# Side-chain edits to a minibinder against a Rickenella mellea phosphotransferase-domain protein

The binder covers a surface where short helices meet neighboring loops and the edge of a strand, with charged side chains lying around a small nonpolar patch. This surface belongs to the aminoglycoside phosphotransferase domain-containing protein of Rickenella mellea, and the sequence shown may represent one domain of it. All structures and all changes in binding described here come from computation, not from measurement.

Target sequence: MTPWHPKVVGRFGTVPDNPRERDFYGPFNKLLHDPSLFSVDSDFAVALQRPHPNINQVGSSPSFVVTHGTKPVFVLQINDPRRICDPSARRNADLRMRTVIQDLIPSCPLPTLDGVCTFGTKLCFYRVDQQTITLPFVVEGDRDEEAISSPLEHWICDVLERKGADQLNSVVRQIKETCEGIPW

Starting binder, 65 residues: NFTPERALKALEEARKRNAGKSIIKQMEKAMARIEKQQKKDDPDKDDISDALYYVYKGKEKAERQ

A model of the two together, with the target as the first chain:
Amino acid sequence: MTPWHPKVVGRFGTVPDNPRERDFYGPFNKLLHDPSLFSVDSDFAVALQRPHPNINQVGSSPSFVVTHGTKPVFVLQINDPRRICDPSARRNADLRMRTVIQDLIPSCPLPTLDGVCTFGTKLCFYRVDQQTITLPFVVEGDRDEEAISSPLEHWICDVLERKGADQLNSVVRQIKETCEGIPW
Amino acid sequence: NFTPERALKALEEARKRNAGKSIIKQMEKAMARIEKQQKKDDPDKDDISDALYYVYKGKEKAERQ
């Protein structure tokens, strides 16, 4: 069982059997405000942002950006759940996440900027530091096949299962701890 | 990658587990879409990918029973 508030889990249960990307914005917005994550009582704010004012029609989906004050500390990107089995869709999702992180990292006060890319409830974790451009933060063992950008094995964690929930909690806990050490 | 070959194996495993009839029917309908595309000279890769999603979803439902 996940640590999420029952109403967060329930919100994911409202997603229809033939889901679209838009069906997940409500559930993930509610999740990001879970007491174990970026609670409404905290100094964190959750906003849905586009990376550029002049919207590129192709591939310009908005991202959830979590801030402390005005400084970005976490990114979550939602993709069309029905495209998870399409290698091109996974490659495009990977490129978009990396672009968003690179755009935000100069303003990030943390040594790394973490992100999560989703297809439905399936998660792929990213961590990029300001000193190096790293490949996605993924489960160990997935890195040997660089010819296949963003393989399906990168999305083995599910936000509604213990492993995915624990990993997301761990990432956010580290962000909160690091933020406590920063003179804002 | 979740290929058509892996999808067919997933359907066979769901049948072995006696997954619910609606789960099996969804997976079979999706496999039929994949097989129809594979017979064409120029298969629609987007349709195959969409169908693979439904086989994949059925596989997860069957594993949770």

The binder's third helix makes most of the starting contacts. It runs past target Pro81, Arg82, Arg83, Cys85 and Asp86, meets the target loop spanning Asp17 to Pro19, and ends near target Lys122, Asp158 and Glu161. The binder's N-terminal loop also reaches target Cys85 and Arg90. In each round, a script edits the incumbent, the best design so far, and the variant is compared with it.

## Round 1: Arg64Gln

Arg64Gln falls far behind the starting design in the prediction. Binder Arg64, at the end of the third helix, forms salt bridges with target Asp158 and Glu161, although it also lies near the positive Lys122. The glutamine variant cannot be placed reliably on the target. Glutamine can hydrogen-bond but has no charge, so attraction to this acidic spot probably matters more than relief from the nearby lysine.

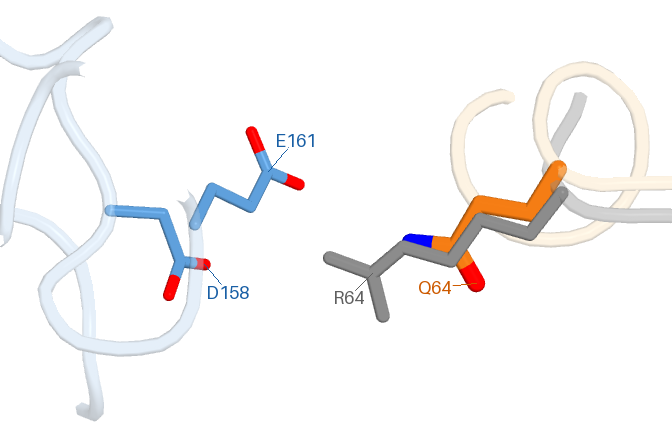
Arg64Gln near target Asp158 and Glu161, with the old side chain in gray, the new one in orange and target residues in blue. In every panel, a dashed line is a polar contact in that particular model; some don't hold up in repeat predictions, and the text doesn't count them.

## Round 2: Phe2Ile

Phe2Ile underperforms badly in silico. In the N-terminal loop, binder Phe2 rests against target Cys85, and with isoleucine the model finds no dependable binding arrangement. Both residues are hydrophobic, but a shorter, branched side chain may be unable to reproduce the reach and flat face of the ring.

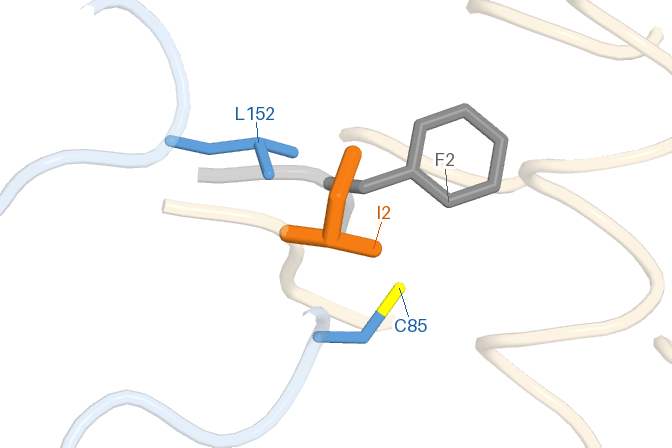
Phe2Ile beside target Cys85 and Leu152.

## Round 3: Asp50Glu

With Asp50Glu, predicted binding is improved. Binder Asp50, in the third helix, already forms a salt bridge with target Arg82. Glutamate keeps that bridge and also lies against the arginine side chain, while binder Tyr56 gains contact with target Leu152. The extra methylene plausibly adds packing without sacrificing the charge pair. This variant becomes the incumbent.

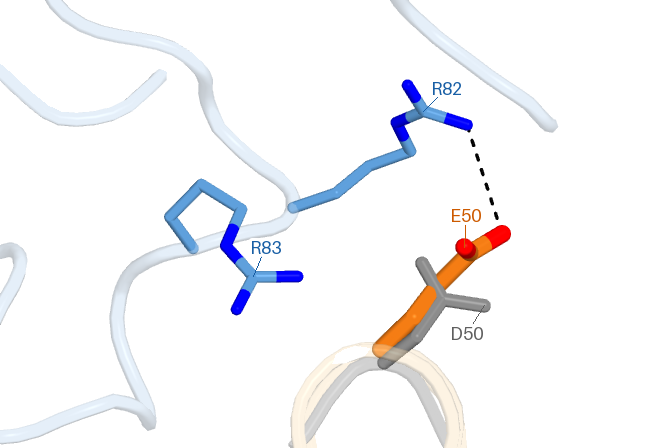
Asp50Glu with target Arg82 and Arg83.

## Round 4: Phe2Met

Phe2Met is computed to be strongly unfavorable. In the incumbent, binder Phe2 touches both Cys85 and Leu152 of the target, whereas the methionine variant has no trustworthy placement. Since flexible methionine fares as poorly as branched isoleucine, hydrophobicity alone seems insufficient, and the aromatic shape is the likelier requirement.

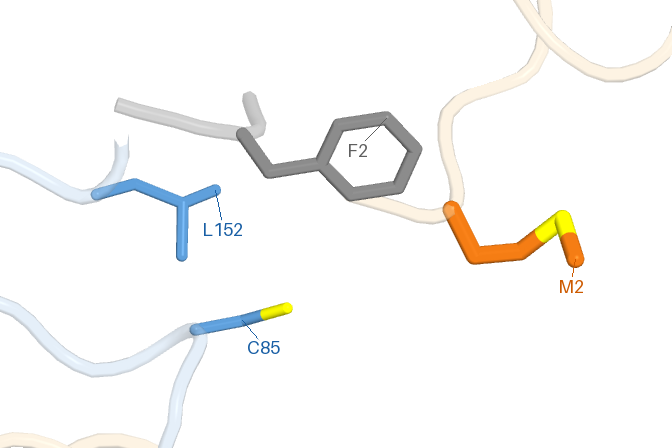
Phe2Met laid onto the earlier design's pose, with target Cys85 and Leu152.

## Round 5: Asn1Asp/Ser49Tyr

Asn1Asp/Ser49Tyr comes out far ahead in the prediction. Binder Asn1 touches target Pro87 and hydrogen-bonds to Arg90, and aspartate replaces these contacts with a salt bridge to Arg90. In the third helix, binder Ser49 contacts target Asp86 and hydrogen-bonds to its backbone. Tyrosine gives up that bond but spreads across target Cys85, Asp86 and Pro87.

A charge pair and a broader packing surface are both plausible gains, and this round cannot divide the credit. Both edits join Glu50 in the new incumbent.

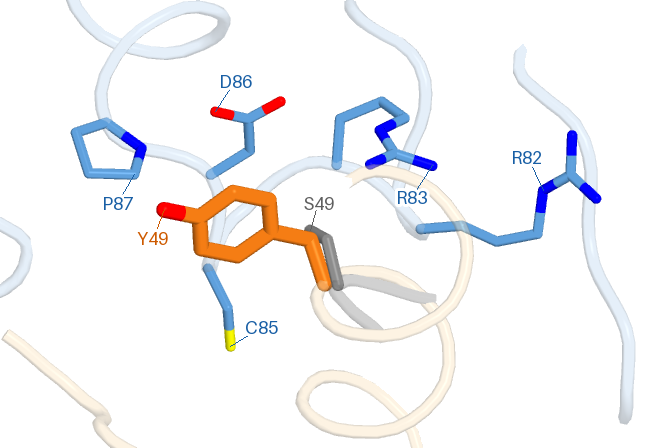
Ser49Tyr among target Arg82, Arg83, Cys85, Asp86 and Pro87.

## Round 6: Asp1Met/Tyr49Trp

Predicted binding is sharply reduced by Asp1Met/Tyr49Trp. Methionine removes the charge that pairs binder Asp1 with target Arg90, and tryptophan puts a larger ring system where binder Tyr49 covers target Cys85 through Pro87. The resulting complex is too uncertain to interpret. Either edit could be responsible, so tryptophan is not ruled out on its own.

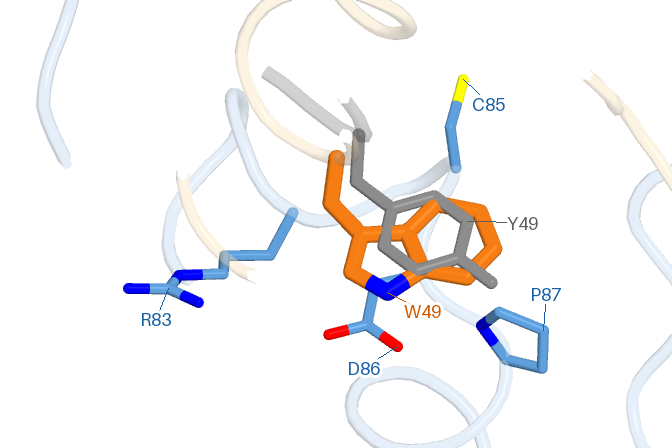
Tyr49Trp with target Arg83, Cys85, Asp86 and Pro87.

## Round 7: Asp1Tyr

Asp1Tyr underperforms the incumbent by a wide margin in silico. Tyrosine cannot supply the salt bridge from binder position 1 to target Arg90, and the variant settles into no credible binding mode. The lost charge probably contributes, and the ring may also be too bulky here.

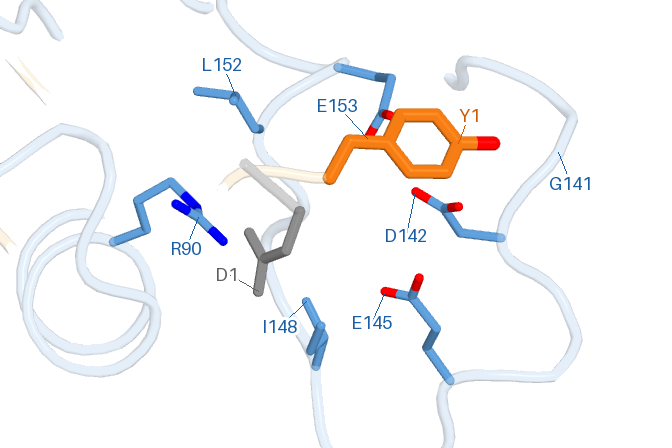
Asp1Tyr laid onto the earlier design's pose, with target Arg90, Leu152 and surrounding residues.

## Round 8: Asp1Asn/Leu52Gln

The pair Asp1Asn/Leu52Gln lands far behind in the prediction. Asparagine neutralizes the partner of target Arg90, while glutamine makes binder Leu52, a third-helix contact with target Cys85, polar. No reliable complex emerges. The starting design adopts a defined pose with Asn1, which casts some suspicion on Gln52, but the two effects are not separated.

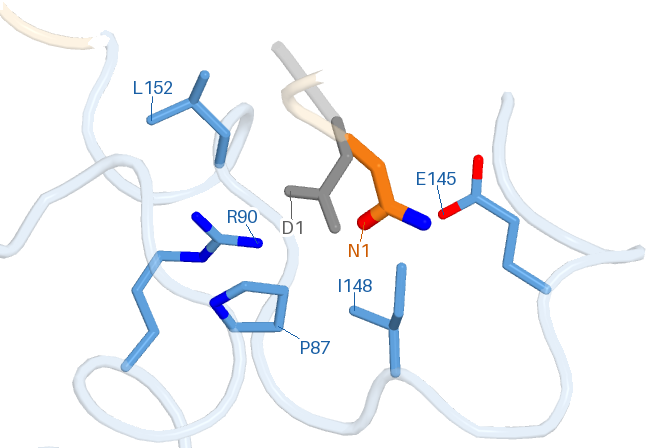
Asp1Asn laid onto the earlier design's pose, with target Pro87, Arg90, Glu145, Ile148 and Leu152.

## Round 9: Glu50Arg

Glu50Arg is computed to be unfavorable. The binder's new arginine still lies against target Arg82, but two positive charges now face each other where there was a salt bridge. Binder Asp46 also loses a backbone hydrogen bond with target Arg83, and binder Arg64 its bridge to target Asp158. A long side chain apparently preserves the packing without making up for the reversed charge.

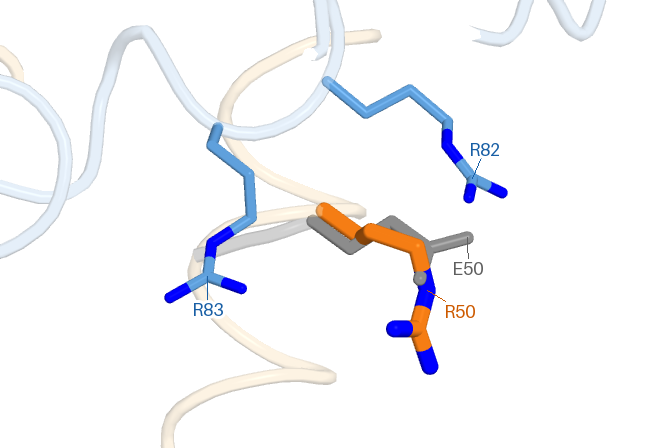
Glu50Arg facing target Arg82 and Arg83.

## Round 10: Arg6Tyr

Arg6Tyr leaves predicted binding essentially unchanged. Binder Arg6, in the first helix, only grazes target Glu153, and tyrosine makes no consistent contact with the target. Binder Glu60 no longer sits near the similarly charged target Asp158, with no evident benefit. Position 6 appears peripheral, and the incumbent retains arginine.

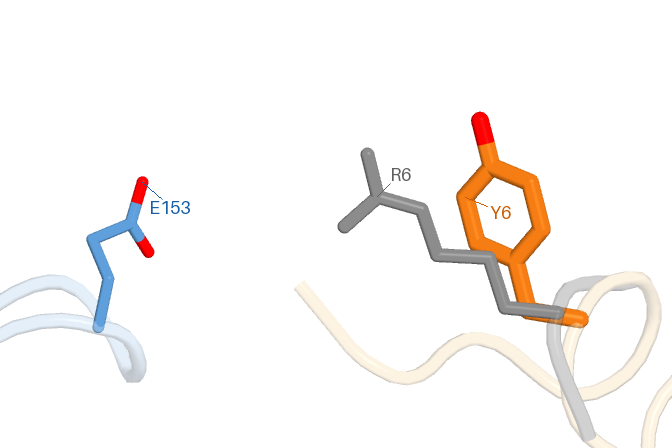
Arg6Tyr near target Glu153.

## Round 11: Arg6His/Tyr49Val

Arg6His/Tyr49Val comes out behind in the prediction. Binder His6 makes no lasting target contact. Binder Val49 touches target Arg83 and Asp86 but misses Cys85 and Pro87, which tyrosine covers. Binder Asp46 moves away from target Asp86 and loses its backbone hydrogen bond with Arg83, and binder Tyr54 stops resting against target Asn18. Given the tolerance of position 6 for tyrosine, the smaller side chain at 49 is the likelier cause, though it is not tested alone.

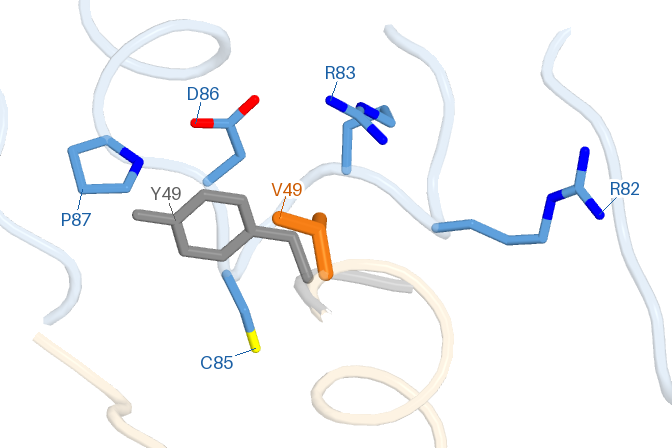
Tyr49Val among target Arg82, Arg83, Cys85, Asp86 and Pro87.

## Round 12: Asp1Ser

Predicted binding is reduced with Asp1Ser. The binder's serine only brushes target Arg90 and Leu152, and the salt bridge is gone. Because serine is small, this single edit suggests that the charge of Asp1 itself is useful. The greater loss with tyrosine may reflect an added cost of bulk.

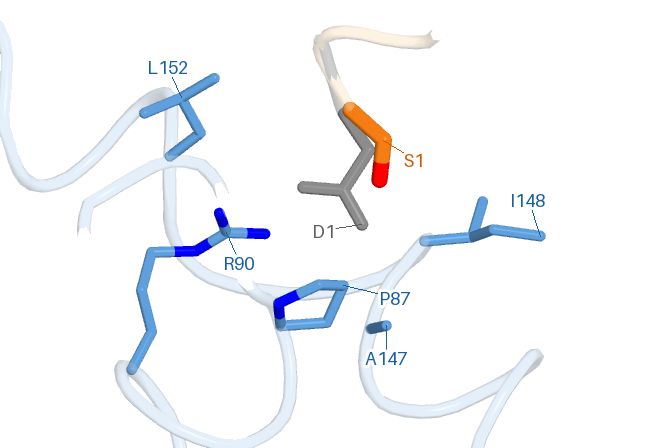
Asp1Ser with target Pro87, Arg90, Ala147, Ile148 and Leu152.

## Round 13: Glu50Leu

Glu50Leu underperforms in silico. Binder Leu50 stays in contact with target Arg82 but cannot form a salt bridge. The backbone hydrogen bond between binder Asp46 and target Arg83 disappears, as does the contact of binder Tyr53 with target Pro19. Aspartate offers the charge, and leucine and arginine the packing, so glutamate probably leads because it offers both.

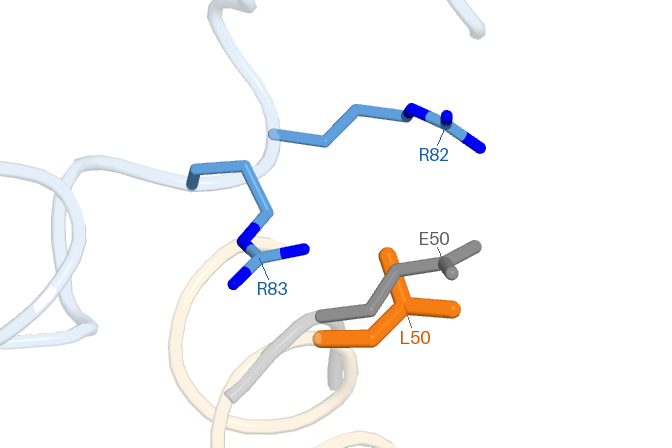
Glu50Leu beside target Arg82 and Arg83.

## Round 14: Lys57Arg

Lys57Arg outperforms the incumbent in silico. Binder Lys57, in the third helix, hydrogen-bonds to the backbone of target Asp17. Arginine keeps this bond and adds a salt bridge to the same residue, presumably because its broad guanidinium group can engage backbone and carboxylate together. Gln26, in the binder's second helix, also gains a hydrogen bond to target Asp17. Binder Arg64 loses its bridge to target Asp158 but also draws away from the positive Lys122. Arg57 is carried forward.

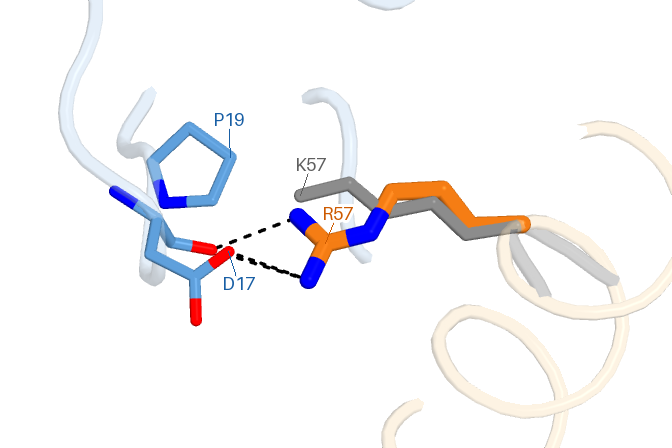
Lys57Arg with target Asp17 and Pro19.

## Round 15: Asp1Asn/Tyr53His

Asp1Asn/Tyr53His is computed to be highly unfavorable. Binder Asn1 holds target Arg90 by a hydrogen bond in place of the salt bridge. In the third helix, binder Tyr53 lies against target Pro19, Pro81 and Arg82. Histidine keeps the latter two, adds Ile84 and hydrogen-bonds to the Pro81 backbone, but no longer reaches Pro19.

Binder Glu50 gains a salt bridge to target Arg83, while target Asp17 loses its hydrogen bond with binder Gln26 and its bridge with binder Arg57. The new contacts seem not to repay the weakened hold on Arg90 and the Asp17 loop, although neither edit can be blamed alone.

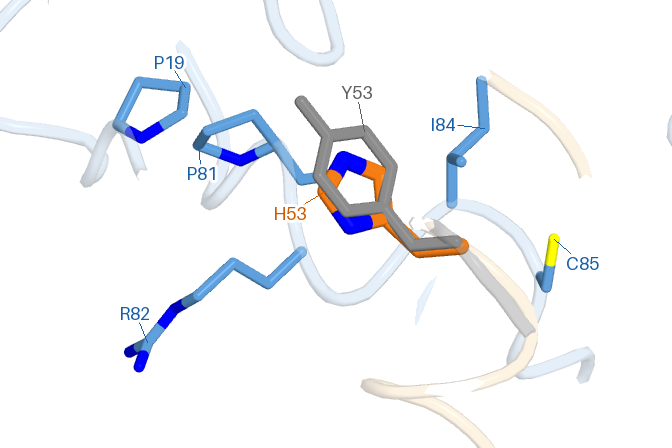
Tyr53His among target Pro19, Pro81, Arg82, Ile84 and Cys85.

## Round 16: Leu52Ser/Tyr53Gln

With Leu52Ser/Tyr53Gln, predicted binding is greatly reduced. Binder Leu52 covers target Cys85, and binder Tyr53 spans target Pro19, Pro81 and Arg82. Once both are smaller and polar, the binder's position on the target becomes uncertain. Loss of nonpolar surface at the center of the interface is a reasonable explanation, with each edit's share unknown.

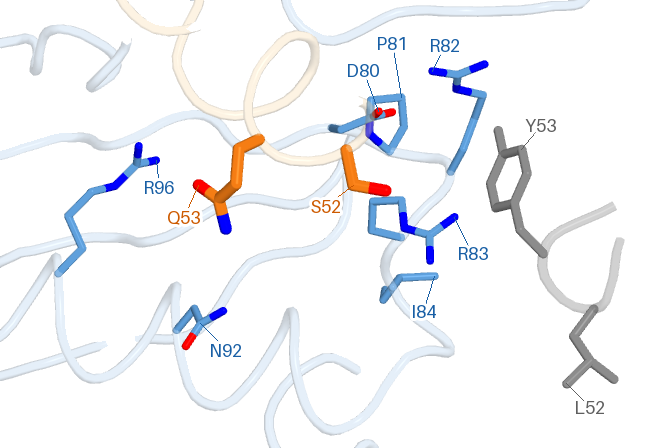
Leu52Ser/Tyr53Gln laid onto the earlier design's pose, with target Asp80 through Ile84, Asn92 and Arg96.

## Round 17: Asp46Pro

Asp46Pro trails far behind in the prediction. Binder Asp46, early in the third helix, engages target Arg83 through a salt bridge, packing and a backbone hydrogen bond, despite lying near the negative target Asp86. The proline variant yields no convincing complex. Proline removes the charge and the backbone NH and may distort the helix, and any of these could account for the loss.

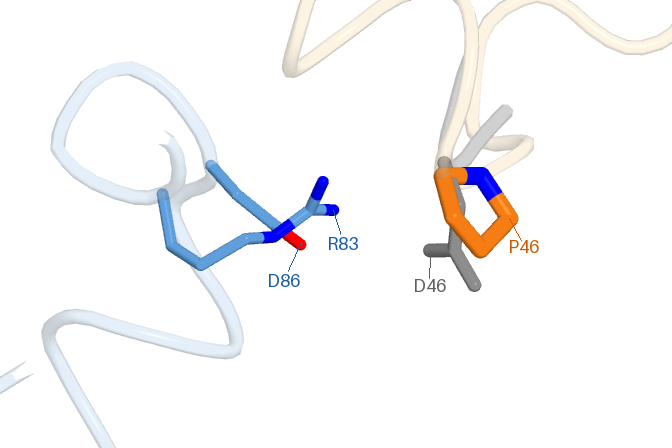
Asp46Pro laid onto the earlier design's pose, with target Arg83 and Asp86.

## The resulting design

The best design overall is the incumbent from round 14, carrying Asn1Asp/Ser49Tyr/Asp50Glu/Lys57Arg. It comes out far ahead of the starting design in the prediction, and its interface is modelled with confidence.

Final binder: DFTPERALKALEEARKRNAGKSIIKQMEKAMARIEKQQKKDDPDKDDIYEALYYVYRGKEKAERQ

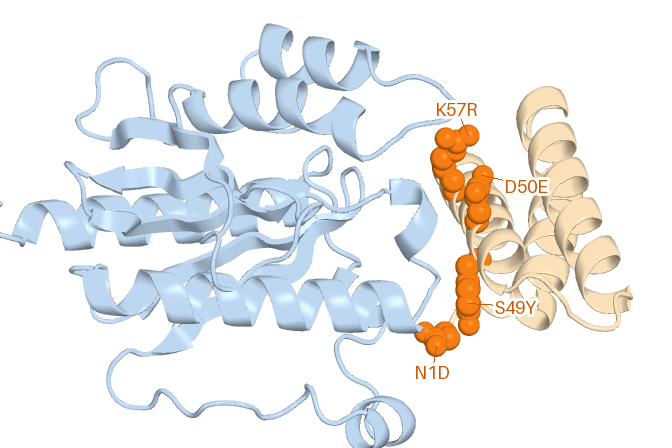
The whole final complex, with the target in pale blue, the binder in pale orange and the side chains that differ from the start as orange spheres.

## What the target wants from a binder

The predictions favor a nonpolar center around target Cys85, covered by binder Phe2, Tyr49, Leu52 and Tyr56, with binder Tyr53 reaching across to target Pro19 and Pro81. The case for an aromatic ring is clearest at position 2. Support for Tyr49, Leu52 and Tyr53 comes only from paired edits, and Tyr56 is untested.

Around this center, they favor complementary charges with the right reach. Acidic binder residues suit the target's arginines: Asp1 for Arg90, Asp46 for Arg83, and Glu50, in preference to aspartate, for Arg82. Binder arginines suit the target's acids, at 57 for Asp17 and at 64 for Glu161. Binder Glu60 pairs with target Lys122 but is not varied, and binder position 6 appears to contribute little.

The predictions argue against aliphatic replacements for Phe2, neutral residues at 1, 50 or 64, a positive charge at 50 and proline at 46. More tentatively, they also disfavor shrinking Tyr49 or Tyr53 and making Leu52 polar. The favored designs extend packing or add a salt bridge while keeping the existing cover over target Cys85.